# Side-chain changes in a minibinder designed against DprA

The target is the bacterial DNA-protecting protein DprA, which binds incoming single-stranded DNA during natural transformation. The site is formed mainly by helices and loops, and it mixes nonpolar patches with charged side chains, including several arginines. All structures and outcomes described here are computed, and none comes from a measurement.

Target sequence: MKPSVHTAPAGKGVALDLADERYPAWLRAIPSPPAVLYCDGLVEPRDRQAVAIVGARQATPHGLRTTETLARELSGAGFTIVSGLARGIDAAAHRAALDAGGRTIAVLGCGLDVTYPPEHARLREEIAGCGAVLTEFPAGTQPKPAHFPQRNRIISGLSLGVVVVEAAEDSGSLITARRALEQGREVFAVPGSIDAPLSRGPHGLIKQGAKLVEAVDDIVEELLPQLDMAGMPKRRSVLSKAEALPNLSPEERLLLDQMDREPLHLDDLTERSHLTSAGVAGILLGLELKDVVRQLPGQRYYRLK

Starting binder, 67 residues: MRFRELTEEEEEFLILLAQLEELKELVEDTGADSLEELEEEFVEENPGFKSLEEVQEKWEEFKEEQQ

Here is the predicted structure of the unmutated complex.
């Protein structure tokens, strides 16, 4: 009996069919899941906490800066950033996640062995090393116009919600938003000036019920109840707090004892601990690196363990 | 939720417009010698249209109907 091994077509990654345990369960559940998912890198259980960020290819400098801020802060809050490796908003979201030390997932409109757009070869390599590059298209598949609206359902399907930063009225990013709605995912949109052409898409989404986003809190607050209901780890009171963190300093332990699953602002933690703000921030960084606490936007932190 | 459901025709049209945007980028990325091939493939896959200009014209008509 020879071993049963799912190997990728020549060149890269692995191929996962719907029965493979490594196929993301939450993607499997969308209306038309890809029958085979080709992966350079693998989706991990923590990636169910994912937010897609999409938008214009020729974004404004303001849109790019907004994307960088949102992606960085979402990454700091423990979310995986999902996008399509396109120019503009997509690339900015990926880069910001990587720069923040977070995970990011790119979904392609071509085979894993095809570099598109050509100038993103290095970015794609970095994403594969720190997250995953995914496609439903077999090796050798060239990018074609129809592939991109089709792949957008995977972007939304991997994510708890989709953030549209800048988009014209005819943008493929609006297709991603509609797929998110059909899949039961949240839709967020960043507003802009009433005269800005790339704000017309987001404004249209907001008028139709998408959540208006001015800051990352608008995203996290909307998604947090889903995390609590949809398979958050059991309460830490079942597990010893000390047991989860074998190498805590006395100062780390003291600060952690002031925290629970309810987020607290850095200023509140500083007041409770009788330390300086710089001291508290340093301790929180250490705790975050040990996966004991998680940062939320606005200098807020909550306890994981 | 206030997202308006689209008819099948409206959804197909919006998908076609998204493909047009991708086609424009692909033409720029693959160079001039592939422009005609990509446009021919697009028109063949979308038999209701004779040209990219016709797609753009219908988009403008659609927008005017929406006011």
């Amino acid at each position: 009996m020879k071993p049963s091994v799912h190997t990728a077509p020549a060149g890269k990654g692995v191929a996962l069919d719907l029965a493979d345990e490594r196929y993301p369960a939450w993607l499997r559940a969308i209306p038309s899941p890809p029958a085979v998912l080709y992966c350079d890198g693998l989706v991990e259980p923590r990636d169910r906490q994912a937010v897609a960020i999409v938008g214009a290819r020729q974004a404004t400098p303001h849109g790019l800066r907004t994307t960088e801020t949102l992606a960085r802060e979402l990454s700091g809050a423990g979310f995986t950033i999902v996008s399509g490796l396109a120019r503009g908003i997509d690339a900015a979201a990926h880069r910001a996640a990587l720069d923040a030390g977070g995970r990011t997932i790119a979904v392609l409109g071509c085979g894993l062995d095809v570099t598109y757009p050509p100038e993103h070869a290095r970015l794609r390599e970095e994403i594969a090393g720190c997250g995953a590059v995914l496609t439903e298209f077999p090796a050798g598949t060239q990018p074609k116009p129809a592939h991109f609206p089709q792949r957008n359902r995977i972007i939304s399907g991997l994510s708890l919600g989709v953030v549209v930063v800048e988009a014209a009225e005819d943008s493929g990013s609006l297709i991603t938003a509609r797929r998110a709605l059909e899949q039961g995912r949240e839709v967020f949109a960043v507003p802009g000036s009433i005269d800005a052409p790339l704000s017309r898409g987001p404004h249209g989404l907001i008028k139709q019920g998408a959540k208006l986003v001015e800051a990352v809190d608008d995203i996290v607050e909307e998604l947090l109840p889903q995390l609590d209901m949809a398979g958050m780890p059991k309460r830490r009171s079942v597990l010893s707090k000390a047991e989860a963190l074998p190498n805590l300093s006395p100062e780390e332990r003291l600060l952690l004892d002031q925290m629970d699953r309810e987020p607290l602002h850095l200023d509140d933690l500083t007041e409770r601990s009788h330390l300086t703000s710089a001291g508290v921030a340093g301790i929180l960084l250490g705790l975050e690196l040990k996966d004991v606490v998680r940062q939320l936007p606005g200098q807020r932190y909550y306890r994981l363990k | 939720m206030r997202f308006r459901e689209l008819t099948e025709e409206e959804e197909e049209f919006l998908i076609l417009l998204a493909q047009l945007e991708e086609l424009k980028e692909l033409v720029e990325d693959t160079g001039a010698d592939s422009l005609e091939e990509l446009e021919e493939e697009f028109v063949e896959e979308n038999p209701g249209f004779k040209s990219l200009e016709e797609v753009q014209e219908k988009w403008e008509e659609f927008k005017e109907e929406q006011q």

In the starting model, the binder's N-terminal loop places Phe3 against target Leu181, Val187 and their neighbours. Binder helix 1 runs from target Arg179 past Pro149 and Pro145 to Arg87 and Tyr116, while helices 2 and 3 add peripheral contacts. Each candidate is made from the best design so far and compared with it.

## 1. Candidate M1S/R2K

With M1S/R2K, the design ranks about level with the start and is not kept. Binder Met1 rests on target Leu181, whereas serine only grazes Gly209. The backbone hydrogen bonds from binder position 2 to target Gln208 and from binder Arg4 to target Arg178 also disappear, which suggests that these loop contacts contribute little.

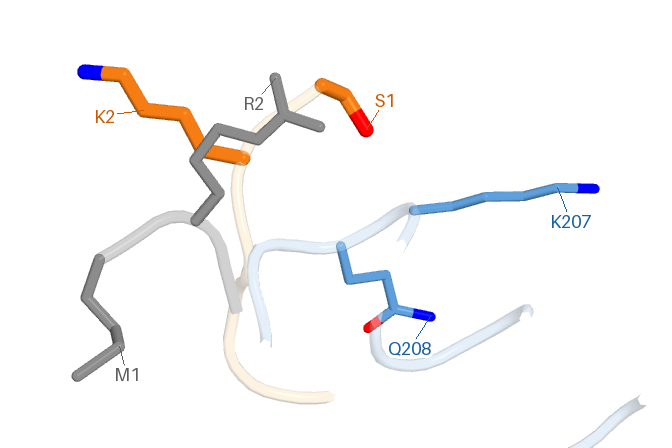
M1S/R2K near target Lys207 and Gln208, with the old binder laid onto the new pose, old side chains in gray, new ones in orange and target residues in blue. Throughout, dashed lines are the polar contacts of just the one model drawn; the description keeps to bonds found in a majority of the models.

## 2. Candidate R2E/L6N/Q19M

R2E/L6N/Q19M leaves the ranking essentially unchanged. The binder loop loses backbone hydrogen bonds, and Asn6 scarcely reaches target Arg178, against which leucine lies. Binder Met19 covers target Pro145, Ala146 and Pro149 just as glutamine does, so reach may matter more here than the amide group. The starting design stays.

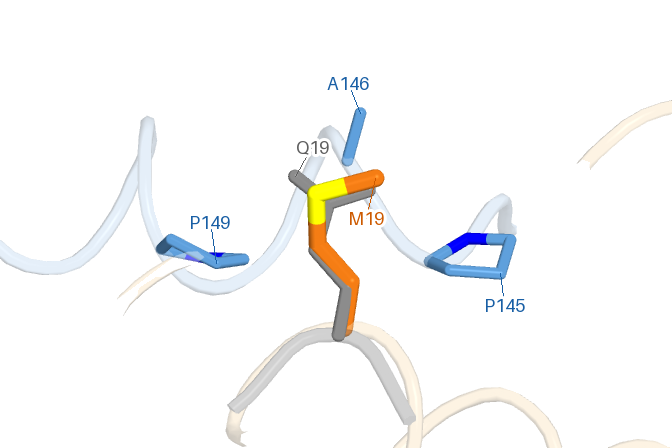
Q19M beside target Pro145, Ala146 and Pro149.

## 3. Candidate I15H/Q19I/D29P

I15H/Q19I/D29P ranks lower and is discarded. Its placement on the target is uncertain, so only the old contacts can be read: binder Ile15 and Gln19 meet target Pro149, and binder Asp29 bonds to target Arg87 and Tyr116. Proline cannot supply that salt bridge or hydrogen bond and may distort the helix, although any of the three changes could be responsible.

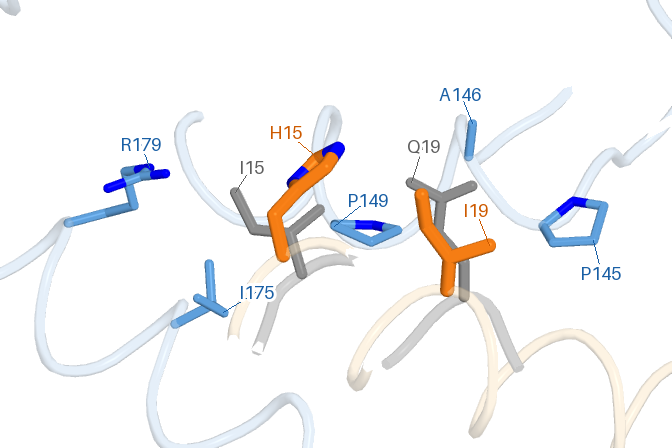
Q19I and I15H with target Pro145, Ala146, Pro149, Ile175 and Arg179.

## 4. Candidate L14P/Q19D/E21Q

The candidate carrying L14P/Q19D/E21Q ranks far lower than the start, and its position cannot be predicted reliably. Binder Leu14 and Glu21 originally make only glancing contacts. Plausible causes are that Pro14 disrupts helix 1, or that Asp19 brings a short, charged side chain to the nonpolar surface around target Pro145.

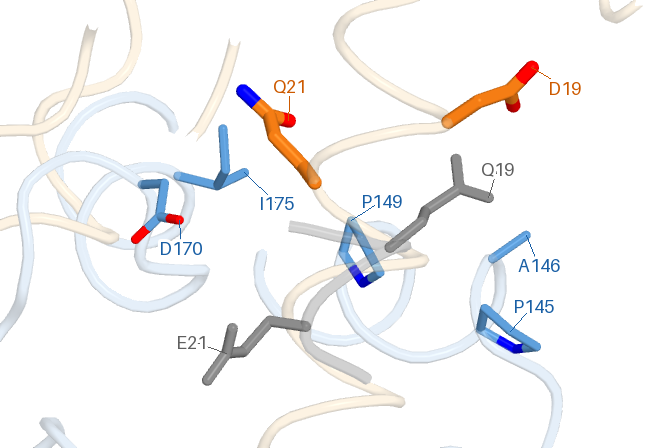
Q19D and E21Q, with the variant laid onto the earlier pose, near target Pro145, Ala146, Pro149, Asp170 and Ile175.

## 5. Candidate E22I

E22I ranks higher and becomes the best design so far. Binder Glu22 forms a salt bridge with target Arg57 while lying against Pro145 and Phe148. Isoleucine gives up the bridge but keeps both nonpolar contacts, and binder Glu25 now touches and hydrogen-bonds to target Tyr116. A compact hydrocarbon probably suits the proline and phenyl rings better than a carboxylate, which is costly to remove from water.

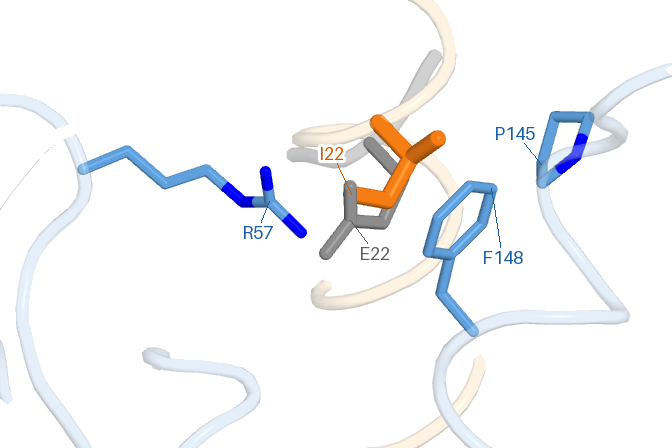
E22I with target Arg57, Pro145 and Phe148.

## 6. Candidate M1F/Q19N

Adding M1F/Q19N gives a lower rank, and both changes are dropped. Binder Phe1 extends the methionine's contacts to target Leu181 and Gln208. However, binder Asn19, one methylene shorter than glutamine, keeps target Pro145 but loses Ala146 and Pro149. This reduced coverage is the likelier cause, though it is not tested alone.

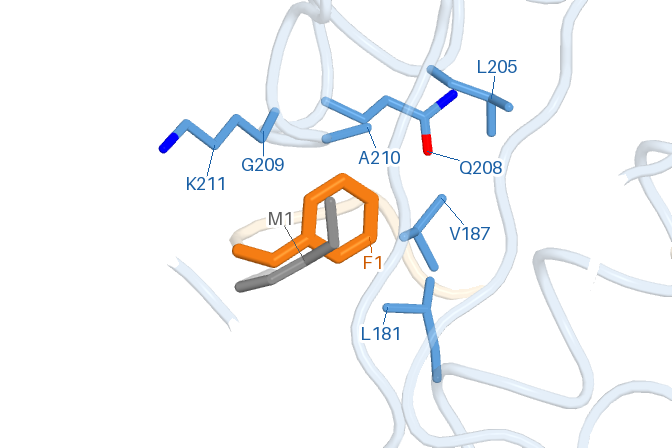
M1F among target Leu181, Val187, Leu205 and Gln208 to Lys211.

## 7. Candidate F3Y/A18E/L26M

F3Y/A18E/L26M roughly ties with the E22I design, which is retained. Binder Tyr3 hydrogen-bonds to the backbone of target Gly209, and binder Met26 preserves the leucine's contacts. Where alanine hardly reaches the target, binder Glu18 forms a salt bridge with Arg57 and a hydrogen bond with Asn152. Losses elsewhere may offset these gains, including the bridge from binder Glu25 to that same arginine.

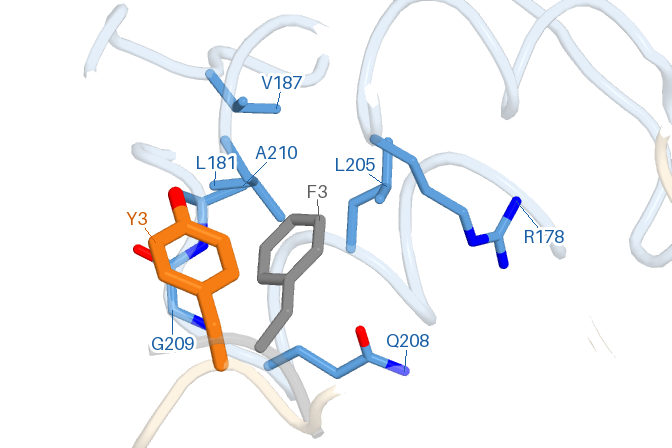
F3Y with target Arg178, Leu181, Val187, Leu205 and Gln208 to Ala210.

## 8. Candidate R2D/F3Y

No clear shift in rank follows R2D/F3Y, and it is set aside. Binder Asp2 has no lasting contact, and Tyr3 keeps only target Gln208 from the broad patch that phenylalanine covers. A new salt bridge between binder Lys63 and target Glu169 may partly compensate.

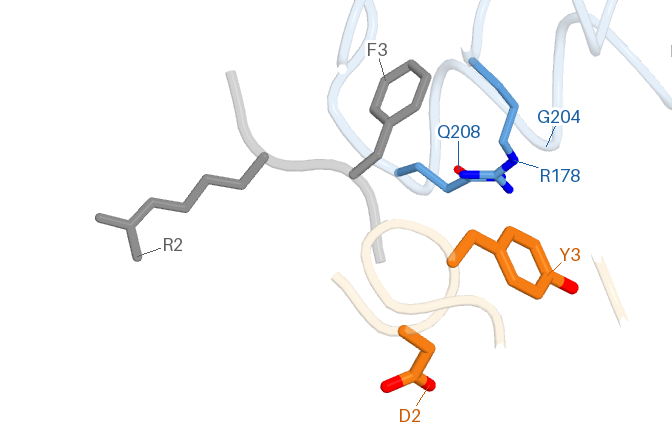
F3Y and R2D near target Arg178, Gly204 and Gln208, with the old binder laid onto the new pose.

## 9. Candidate R2L/I22L/L26Y

R2L/I22L/L26Y ranks lower than the best design so far. Binder position 2 remains marginal, and Leu22 keeps the isoleucine's partners while adding target Arg57. Binder Tyr26 retains target Pro143 but loses Tyr116, Lys144 and Pro145, and binder Glu25 also parts from Tyr116. The aromatic ring may be too bulky for a space that accepts leucine or methionine, although Leu22 could share the blame.

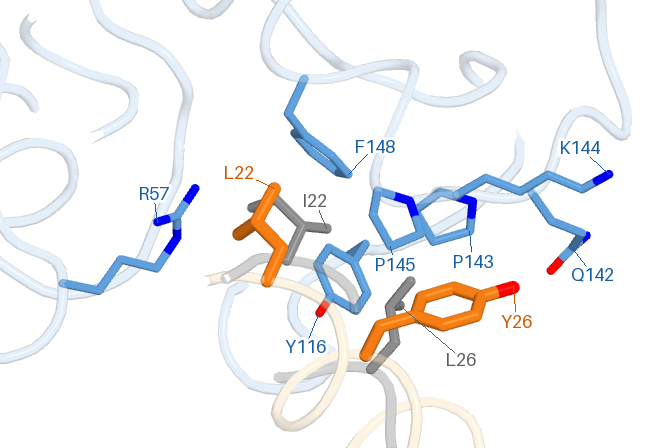
L26Y and I22L with target Arg57, Tyr116, Gln142 to Pro145 and Phe148.

## 10. Candidate M1V/L6E/L17G

The ranking holds steady with M1V/L6E/L17G, which is not adopted. All three binder positions let go of their target partners: Gly209 and Ala210 for position 1, Arg178 for position 6 and Asp170 for position 17. Either these contacts are dispensable, or new ones balance them, such as binder Phe42 against target Pro145.

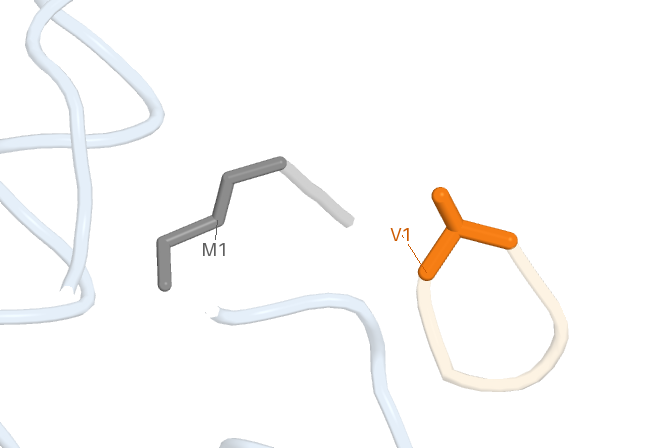
M1V, with the old binder laid onto the new pose and no target residue near enough to draw.

## 11. Candidate E11S/E21D/E25L

E11S/E21D/E25L ranks lower and is dropped. Binder Ser11 trades a salt bridge with target Arg179 for a hydrogen bond to Arg178. Binder Asp21 sits near the like charge of target Asp170, and binder Leu25 forfeits bridges to target Arg57 and Arg87 and the hydrogen bond to Tyr116. Together, these point to poorer charge matching along helix 1.

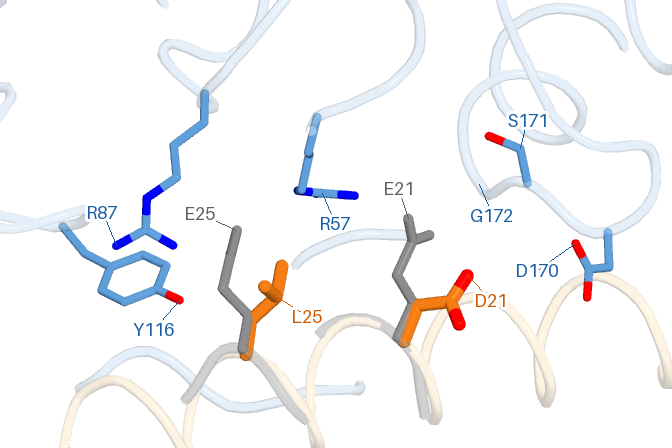
E25L and E21D with target Arg57, Arg87, Tyr116 and Asp170 to Gly172.

## 12. Candidate R2Q/L14M/A18I

With R2Q/L14M/A18I the design ranks lower, leaving the E22I design in place. Binder position 2 stays peripheral, Met14 settles on target Ile175, and binder Ile18 meets target Phe148, Pro149, Gly172 and Ile175. Meanwhile, binder Ile15 and Leu17 lose target Ile175 and Asp170, respectively. The branched isoleucine may push its neighbours away, so filling a gap need not improve the overall fit.

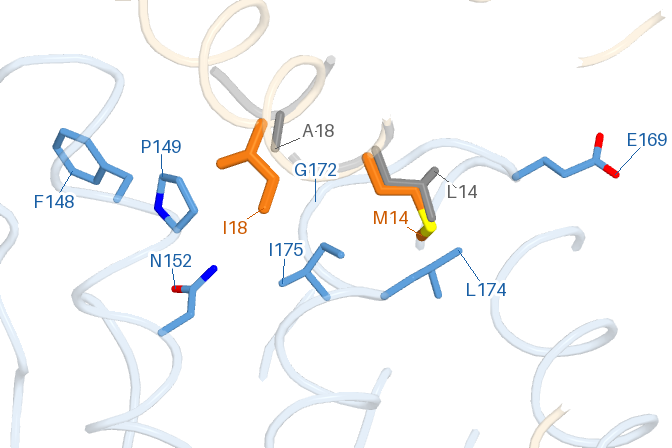
A18I and L14M with target Phe148, Pro149, Asn152, Glu169, Gly172, Leu174 and Ile175.

## 13. Candidate F3Y/L23I

F3Y/L23I ranks far higher, and both changes are carried forward. Binder Tyr3 keeps much of the phenylalanine's packing and adds a hydrogen bond to the backbone of target Val187. Binder Ile23 touches target Pro145, as leucine does. Elsewhere, binder Ala18 closes on target Pro149, and binder Glu45 pairs with target Lys144.

F3Y also appears in candidates 7 and 8, with neither the Val187 bond nor a gain. The improvement may therefore reflect this particular seating of the tyrosine, a subtle effect of Ile23, or both.

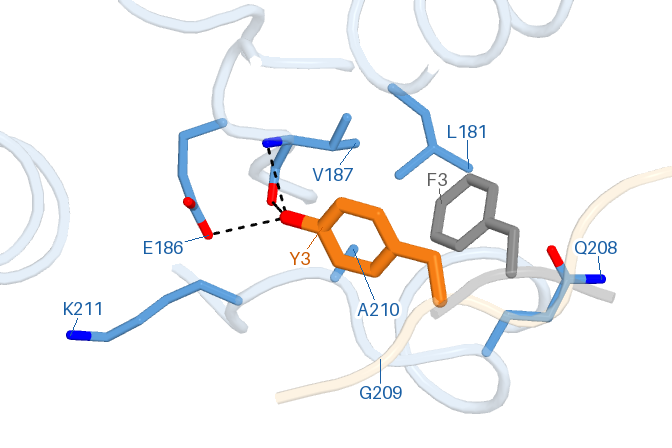
F3Y with target Leu181, Glu186, Val187 and Gln208 to Lys211.

## 14. Candidate E8P

E8P makes no appreciable difference to the rank and is not kept. Neither residue at binder position 8 engages the target consistently. Proline is probably tolerated because this position lies at the beginning of helix 1, where its missing backbone hydrogen matters little.

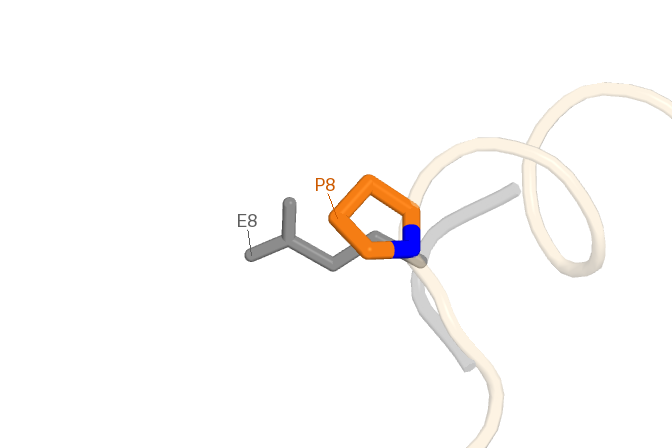
E8P, with no target residue near enough to draw.

## 15. Candidate R4K/L6M/A18E

The combination R4K/L6M/A18E ranks higher and replaces the best design so far. Binder Lys4 gains a backbone hydrogen bond with target Gln208, and binder Met6 reaches target Leu174 as well as Arg178. Binder Glu18 keeps the alanine's contact with target Pro149, adds Phe148 and Gly172, bridges to Arg57 and hydrogen-bonds to Asn152. Binder Asp29 loses its hydrogen bond to target Tyr116.

Glutamate's slender stem and charged tip appear to suit this mixed surface. However, A18E is also part of the neutral candidate 7, so the credit belongs to the combination.

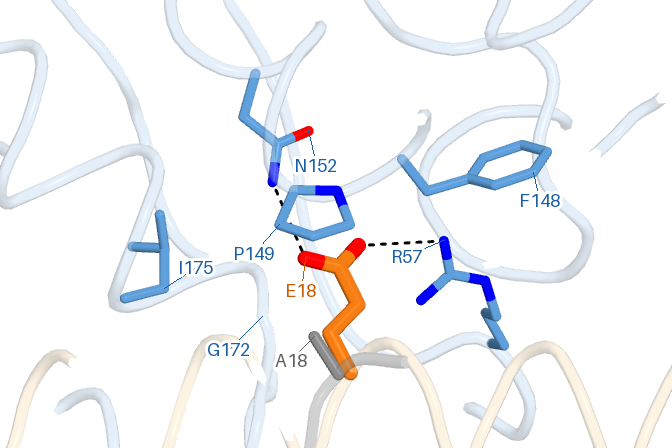
A18E with target Arg57, Phe148, Pro149, Asn152, Gly172 and Ile175.

## 16. Candidate M1L

M1L ranks on a par with the best design so far, so methionine stays. Binder Met1 only brushes target Gly209, and leucine finds no stable partner, consistent with a chain end that contributes little.

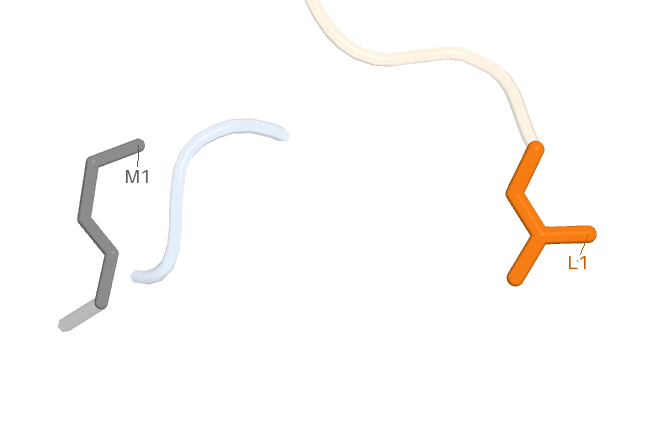
M1L, with the old binder laid onto the new pose and no target residue within drawing range.

## 17. Candidate I22F

The single change I22F ranks lower and is rejected. Binder Phe22 keeps target Pro145 and Phe148 and also reaches Tyr116. Binder Asp29 regains its hydrogen bond to that tyrosine, but binder Glu25 loses its packing against target Arg87. The larger ring may crowd a space that isoleucine already fills well.

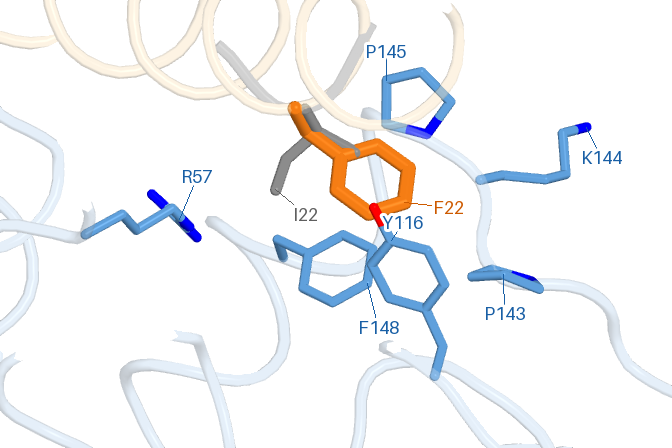
I22F with target Arg57, Tyr116, Pro143 to Pro145 and Phe148.

## Final design

The best design overall is candidate 15, which carries F3Y/R4K/L6M/A18E/E22I/L23I. It ranks far higher than the start, and its interface is predicted with confidence.

Final sequence: MRYKEMTEEEEEFLILLEQLEIIKELVEDTGADSLEELEEEFVEENPGFKSLEEVQEKWEEFKEEQQ

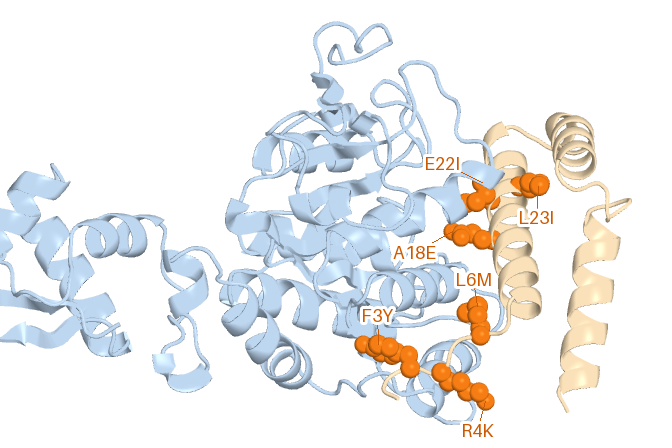
The whole final complex, with the target in pale blue, the binder in pale orange and side chains that differ from the start as orange spheres.

## What the predictions favor

The predictions favor a helix that covers target Pro145, Phe148 and Pro149 with medium-sized aliphatic side chains, here binder Ile15, Ile22, Ile23 and Leu26. Isoleucine at position 22 has the most direct support. Position 19 appears to need a long side chain, such as glutamine or methionine.

Around this patch, the models favor acidic binder residues facing the target's arginines: Glu11 with Arg178 and Arg179, Glu18 and Glu21 with Arg57, and Glu25 and Asp29 with Arg87. In the binder loop, the preferred arrangement has Tyr3 against target Leu181 and bonded to the Val187 backbone, with binder Met6 on target Leu174. Binder positions 1, 2 and 8 seem permissive.

The clearest thing to avoid is phenylalanine at binder position 22. Combined changes also argue, less firmly, against tyrosine at 26, isoleucine at 18, shorter side chains at 19, proline beyond the first turn of helix 1, and removing the glutamates at 11, 21 and 25 together.